Interviewer: The target is a YopX domain-containing protein from Paenibacillus: MSFTVDQIVHKIDKPFLYVDYNELIEEDIIMLSKIDIKNDYFGVPVSLCEGLEVVGFQKDEDIDGTRDDIIVEGVCILNKTGYFNHVKWVLKIDDKGIRYMSDFLEKGW

The starting nanobody is: QVQLVESGGGLVQAGGSLRLSCAASGSIRRIFLMGWYRQAPGKQRELVAAINGDGIINYADSVKGRFTLSRDNAKNTVYLQMNSLKPEDTAVYYCNVAAVGSYWGQGTQVTVSS

The two are predicted to dock like this:
Amino acid sequence: MSFTVDQIVHKIDKPFLYVDYNELIEEDIIMLSKIDIKNDYFGVPVSLCEGLEVVGFQKDEDIDGTRDDIIVEGVCILNKTGYFNHVKWVLKIDDKGIRYMSDFLEKGW
Amino acid sequence: QVQLVESGGGLVQAGGSLRLSCAASGSIRRIFLMGWYRQAPGKQRELVAAINGDGIINYADSVKGRFTLSRDNAKNTVYLQMNSLKPEDTAVYYCNVAAVGSYWGQGTQVTVSS
């Protein structure tokens, strides 16, 4: 059974932006964009600004090949970490943390 | 359901060295970040060093050139080699593993005396 962001992308009124979870900077901060524009899930350009609420996602699979995407909720903020200074925008992950779509769908949104 | 085992802390004279280790075990699909934070009395917990999924390492400015983080992926273990220790490095050091979920060790005391 596949658990993908496709199942919720029309139900949450926030931009869905791709993130690479290998690019975490701190336990709750992940790289978002070098520039002020990033295409969303639908390929539509989104203007990034401080405080923009977003959903970060990455396609992923369980060890058996079952799709189970990875999702976060949080806010876009300027990168003031002092690390990776070429990345202008980061995603500050909220208190719900990084979740699998299977867990997100089971426990509600 | 991730267990973290920390070791290597203790008391050391200024200028000395310590090596911390943190082994992660349990049901882990992917680890996105591993590293060390520290907290001194009356201060907020701060990042010391972390290695991300791309293998890129970040250090706090206060430890650059003195501390070295390394990882053994086969053992899901990170090591923090702490050289040229200063009294200002005295703190409880916490291992952090960021995966789906953020997991923290119980902390290990590092005390640097003059």
């Amino acid at each position: 059974m596949s658990f993908t962001v496709d199942q919720i992308v029309h139900k949450i009124d926030k931009p869905f932006l791709y993130v690479d979870y290998n690019e975490l900077i701190e336990e709750d901060i992940i790289m978002l964009s070098k520039i002020d524009i990033k295409n969303d899930y639908f390929g539509v350009p989104v203007s990034l600004c401080e405080g923009l609420e977003v959903v970060g996602f990455q396609k992923d699979e369980d060890i058996d090949g079952t799709r189970d995407d990875i999702i976060v909720e949080g806010v876009c903020i300027l990168n003031k970490t002092g690390y990776f200074n070429h990345v202008k925008w980061v995603l500050k992950i909220d208190d719900k943390g990084i979740r699998y779509m299977s867990d997100f769908l089971e426990k509600g949104w | 359901q991730v267990q973290l085992v920390e070791s290597g802390g203790g008391l050391v004279q200024a200028g000395g060295s310590l090596r911390l280790s943190c082994a992660a075990s349990g049901s882990i699909r992917r680890i996105f970040l591993m590293g060390w934070y520290r907290q001194a009395p009356g201060k907020q917990r701060e990042l010391v060093a972390a290695i991300n999924g791309d293998g890129i390492i970040n250090y706090a400015d206060s430890v650059k050139g003195r501390f070295t983080l390394s990882r053994d992926n086969a053992k899901n273990t990170v090591y923090l080699q702490m050289n040229s220790l200063k009294p200002e490095d005295t703190a409880v050091y916490y291992c952090n593993v960021a995966a789906v979920g953020s997991y923290w060790g119980q902390g290990t005391q590092v005390t640097v005396s003059s």

Where do they meet?

Designer: Mostly on acidic target loops. Numbering each chain sequentially, binder R29 and R30 face the target's D60 region, F32 covers target Y21, L24, I70 and I98, and CDR2 reaches target N22, Y83 and F84. All structures and binding effects here are model predictions, not laboratory measurements.

Interviewer: What does the first trial, F32L, L33F, Y59I and A99L, do?

Designer: It is expected to reduce affinity. F33 spreads over target L24 through E27, but the smaller L32 keeps only target Y21, giving up the hydrophobic L24, I70 and I98. The start remains the baseline.

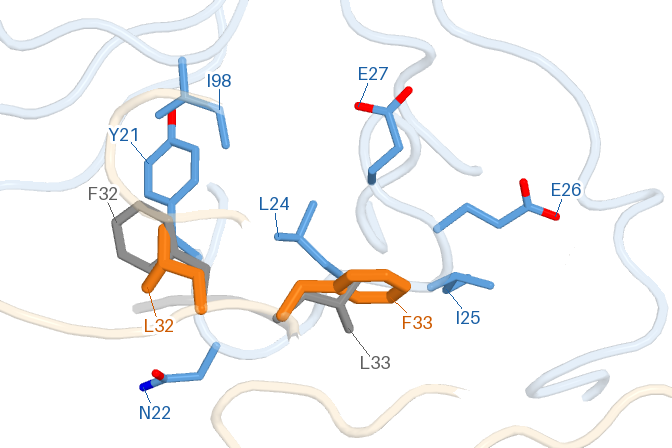
L33F and F32L near target Y21, L24 and E26, with old side chains gray, new ones orange and target residues blue. Throughout, dashed lines are the polar contacts of just the one model drawn; the description keeps to bonds found in a majority of the models.

Interviewer: And N58Y with V100P?

Designer: This pair should enhance affinity, and becomes the baseline. Y58 still lies against target Y83 and F84 but also reaches I25, hydrogen-bonding to its backbone, a plausible source of gain. P100 retains valine's contacts with target I98, R99 and Y100.

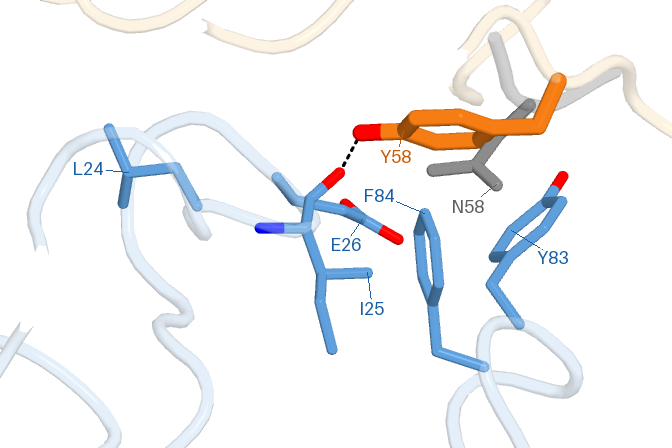
N58Y beside target I25, Y83 and F84.

Interviewer: What about L33Y, Y58R, A98G and P100D?

Designer: Predicted affinity falls sharply. R58 preserves tyrosine's contacts, but D100 loses target I98 and R99 and sits near target D103, where like charges may repel. The baseline stands.

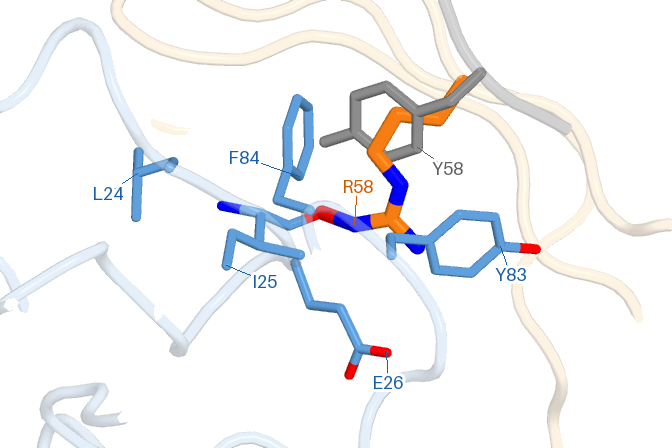
Y58R beside target I25, Y83 and F84.

Interviewer: How do R30K and N52L fare?

Designer: They are expected to reduce affinity greatly. K30 keeps the salt bridge to target D60, and L52 meets target I25 and F84. Yet binder R29 loses its bonds to target D60 and the D68 backbone, suggesting an unsettled CDR1.

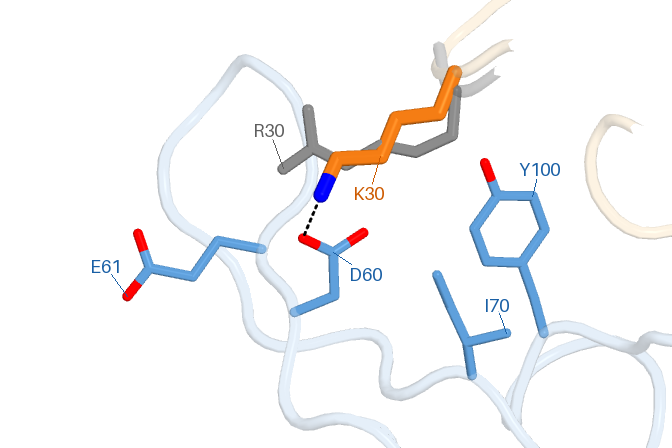
R30K near target D60 and E61.

Interviewer: N96H and P100M?

Designer: Expected affinity drops. H96 still touches target E27, and M100 adds target I70. However, binder G101 loses its backbone hydrogen bond to target I98, and R29 loses the same bonds as before, perhaps outweighing the extra hydrophobic contact.

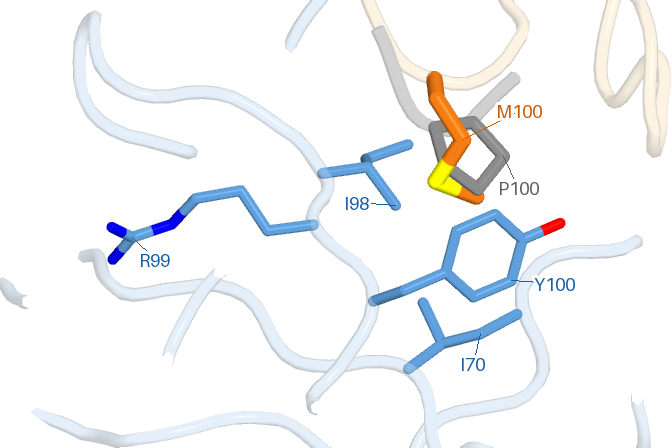
P100M among target I70, I98 and Y100.

Interviewer: Suppose R30S and D54N accompany the reversions Y58N and P100V?

Designer: That is predicted to reduce affinity. N54 removes a negative charge near target D20 and E23, but S30 gives up the salt bridge to target D60, and N58 no longer reaches target I25.

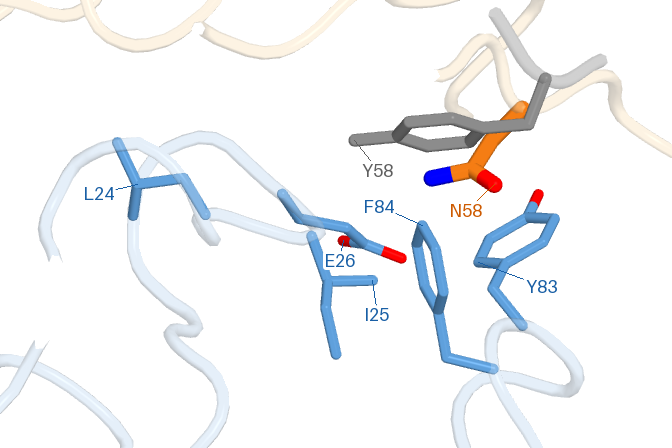
Y58N near target I25, Y83 and F84.

Interviewer: And D54N with P100R?

Designer: Affinity is expected to stay about level, so the baseline is kept. R100 trades proline's contacts with target I98 through Y100 for a salt bridge to target D103, while neutral N54 only grazes target N22 and E23. Gains and losses may cancel.

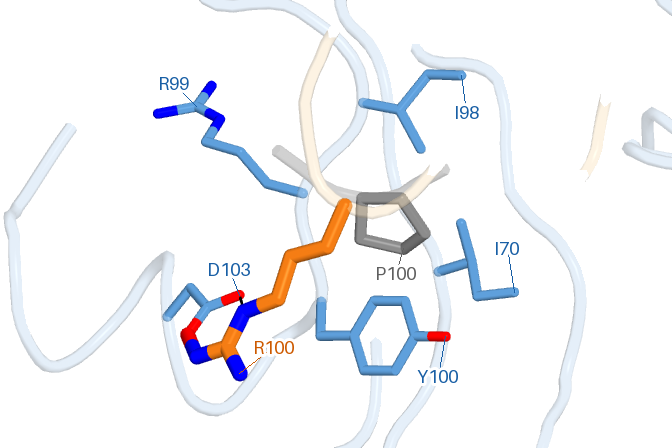
P100R near target Y100 and D103.

Interviewer: What happens with N96G and S102T?

Designer: The model expects reduced affinity. T102 settles against target E27, but G96, lacking a side chain, lets go of it. Binder F32 also loses target I98.

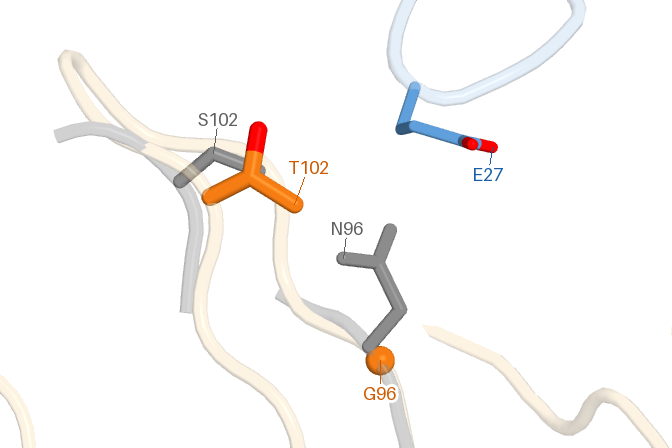
S102T and N96G around target E27.

Interviewer: How about D54N, Y58H and P100N?

Designer: Together they are expected to enhance affinity, making a new baseline. H58 keeps tyrosine's contacts, and N100 hydrogen-bonds to target D103. N54 rests against target N22, whose backbone gains a hydrogen bond from binder N52. Shedding negative charge may help, though no mutation is tested alone.

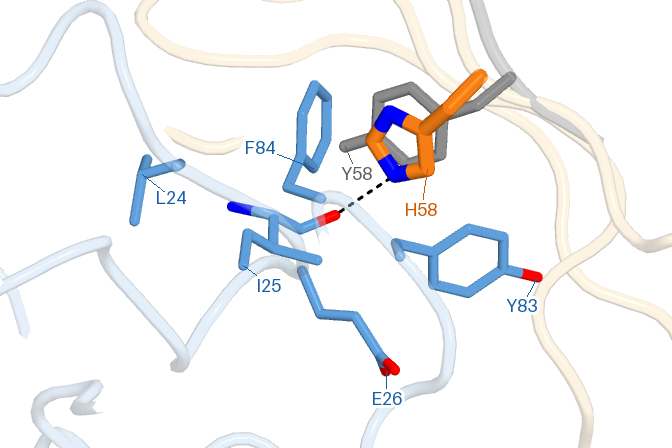
Y58H beside target I25, Y83 and F84.

Interviewer: Next, G53L, N54Y, Y59N and S102R?

Designer: A large reduction in affinity is predicted. R102 forms salt bridges with target E27 and D28, and Y54 hydrogen-bonds to target N22. But L53 loses glycine's backbone bond to that residue, and binder R29 exchanges target D60 for D62. New salt bridges evidently guarantee little.

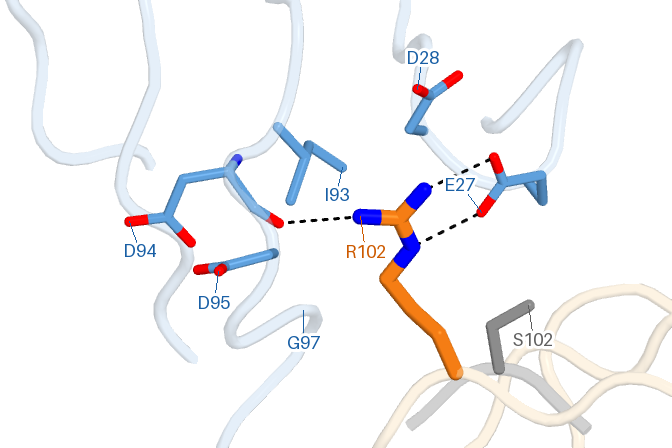
S102R near target E27, D28 and D94.

Interviewer: What of F32R, L33F, H58Y and N100P?

Designer: Enhanced affinity is expected, and this becomes the baseline. R32 leaves target L24, I70 and I98 but stays against Y21, hydrogen-bonds to N22 and forms a salt bridge with D60, plausibly suiting this acidic surface. F33 keeps leucine's contacts, Y58 adds a hydrogen bond to the target's L24 backbone, and P100 meets target I70.

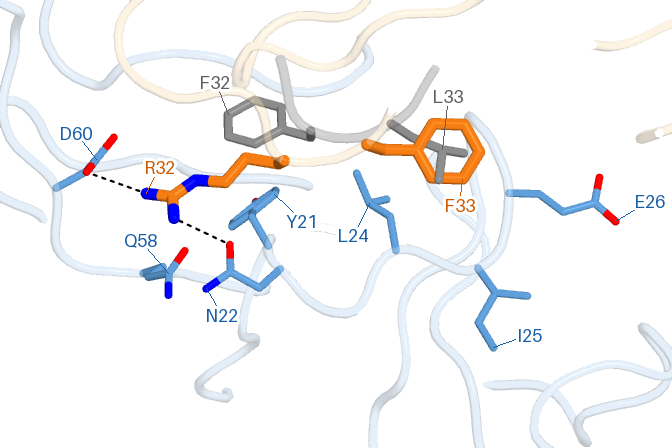
F32R and L33F near target Y21, N22, L24 and D60.

Interviewer: And R29E, R32G and S102T?

Designer: These should reduce affinity. R29 pairs with target D60, D62 and D68, whereas E29, probably repelled, holds no stable contact. G32 forfeits the salt bridge to target D60, offering just a backbone hydrogen bond to target Y21.

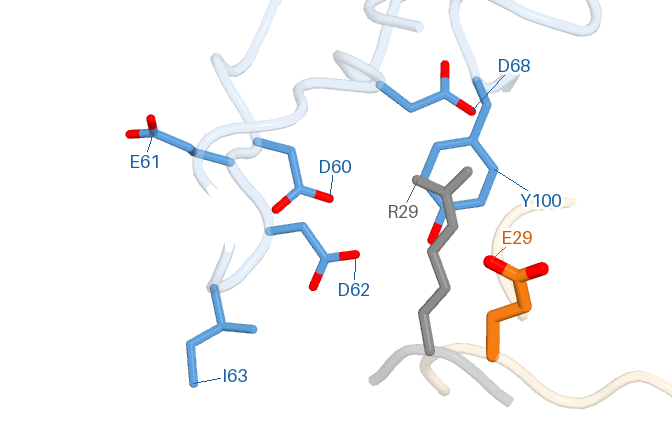
R29E near target D60, D62 and D68.

Interviewer: R30N, A98F and G101F?

Designer: Expected affinity falls steeply, and the model cannot place the binder reliably. In the baseline, G101 hydrogen-bonds through its backbone to target Y100, and A98 skims target L24. Phenylalanines may be too bulky there, but that is conjecture.

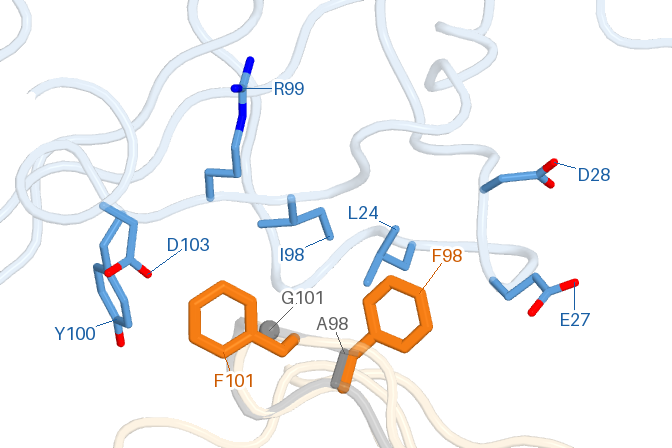
G101F and A98F near target L24, I98 and Y100.

Interviewer: What comes of R29Q, P100S and G101I?

Designer: They are expected to reduce affinity substantially. Uncharged Q29 loses arginine's whole network, S100 loses target I70, and I101 drops the backbone hydrogen bond to target Y100. Both CDR1 and CDR3 seem to loosen.

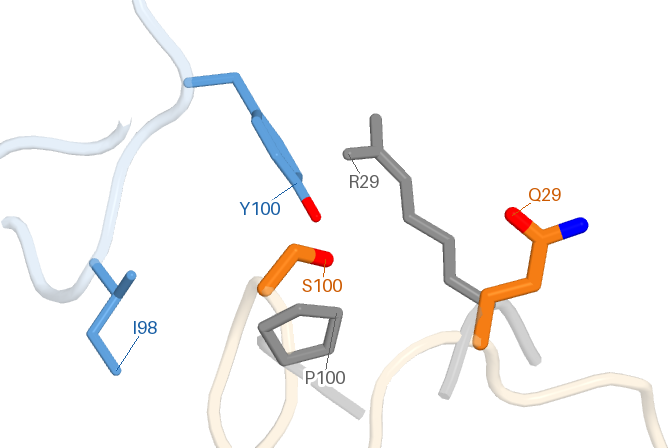
R29Q and P100S near target I98 and Y100, with the old binder laid onto the new pose.

Interviewer: How do I28A, R32L and I56S compare?

Designer: Predicted affinity declines. L32 touches target Y21 but cannot make arginine's polar bonds to N22 and D60. The smaller S56 and A28 withdraw from target F84 and I63, respectively.

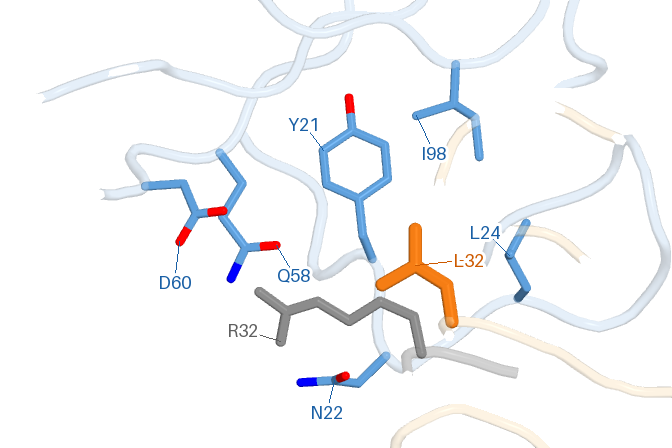
R32L near target Y21, N22 and D60.

Interviewer: And R29N, N52L and Y59L?

Designer: The model expects much weaker affinity and finds no dependable placement. N52 and Y59 only brush the target in the baseline, so losing R29's salt bridges is a natural suspect, although N52L also features in an earlier large loss.

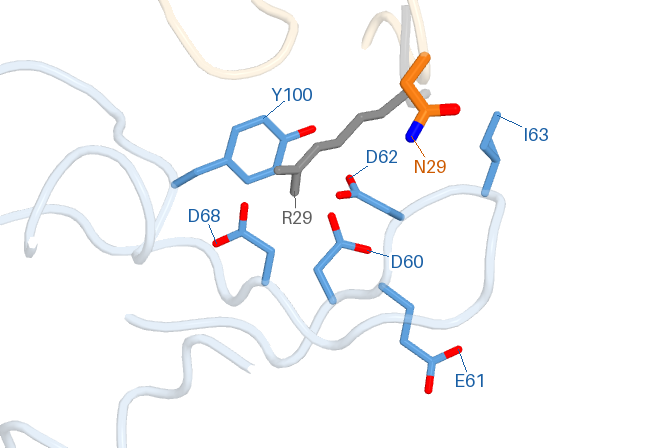
R29N near target D60, D62 and D68.

Interviewer: What about F33L with G53P?

Designer: This is expected to reduce affinity markedly. L33 retains target L24 and E26, while P53 loses the backbone hydrogen bond to target N22. Proline has no amide hydrogen and restricts the backbone, which may explain the cost.

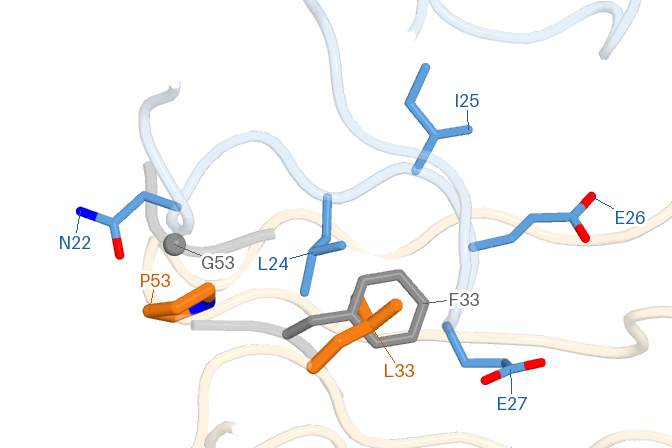
F33L and G53P near target N22, L24 and E26.

Interviewer: And S27T, N52E and Y58H?

Designer: Predicted affinity drops heavily, and the binder's position is too uncertain to read contacts. H58 appears in an earlier improvement, so I suspect E52, which brings negative charge to an acidic region.

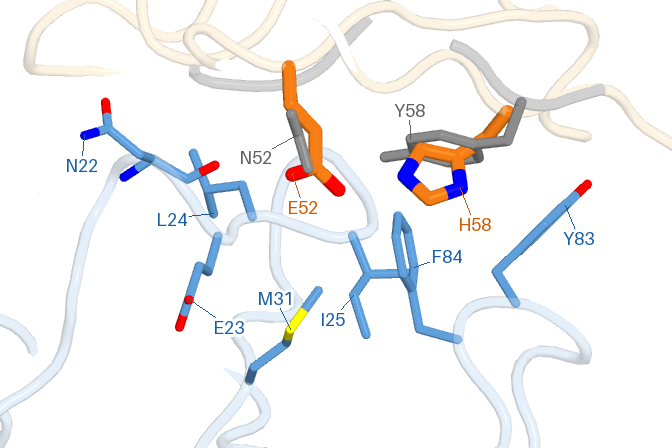
Y58H and N52E near target N22, I25 and F84, with the variant laid onto the earlier design's pose.

Interviewer: Which design comes out best overall?

Designer: The one from trial 11, which differs from the start by F32R, L33F, D54N, N58Y and V100P: QVQLVESGGGLVQAGGSLRLSCAASGSIRRIRFMGWYRQAPGKQRELVAAINGNGIIYYADSVKGRFTLSRDNAKNTVYLQMNSLKPEDTAVYYCNVAAPGSYWGQGTQVTVSS

Its modelled interface is confident, and its expected affinity is far above the start's.

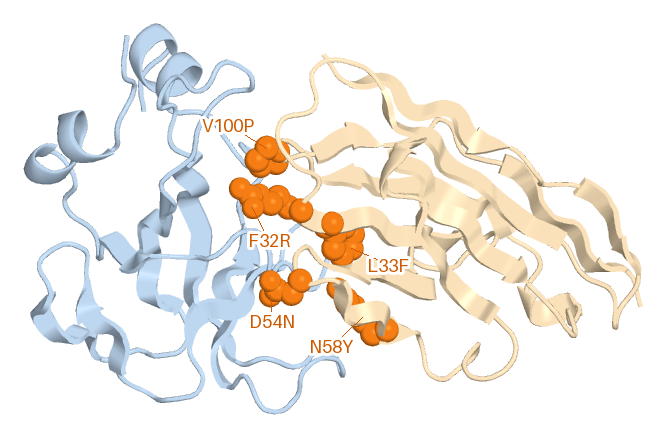
The whole final complex, with the target pale blue, the binder pale orange and changed side chains as orange spheres.

Interviewer: So what does this target want from a binder?

Designer: The predictions favor arginines at binder positions 29 and 32, facing target D60, D62 and D68. They favor hydrophobic residues at 33, against target L24 and E26, and at 56, against target F84. Position 58 suits tyrosine or histidine, lying against target Y83 and F84 while hydrogen-bonding to the I25 backbone. Position 100 takes proline beside target I70 and Y100, or asparagine reaching D103. Binder Y37, R45, N96 and W104 surround target E27.

The predictions also favor keeping N52 and the backbone-bonding glycines 53 and 101, whose replacements all accompany large losses. They discourage acidic side chains at 29, 52 and 100. Since every trial combines mutations, each single-position preference remains an inference.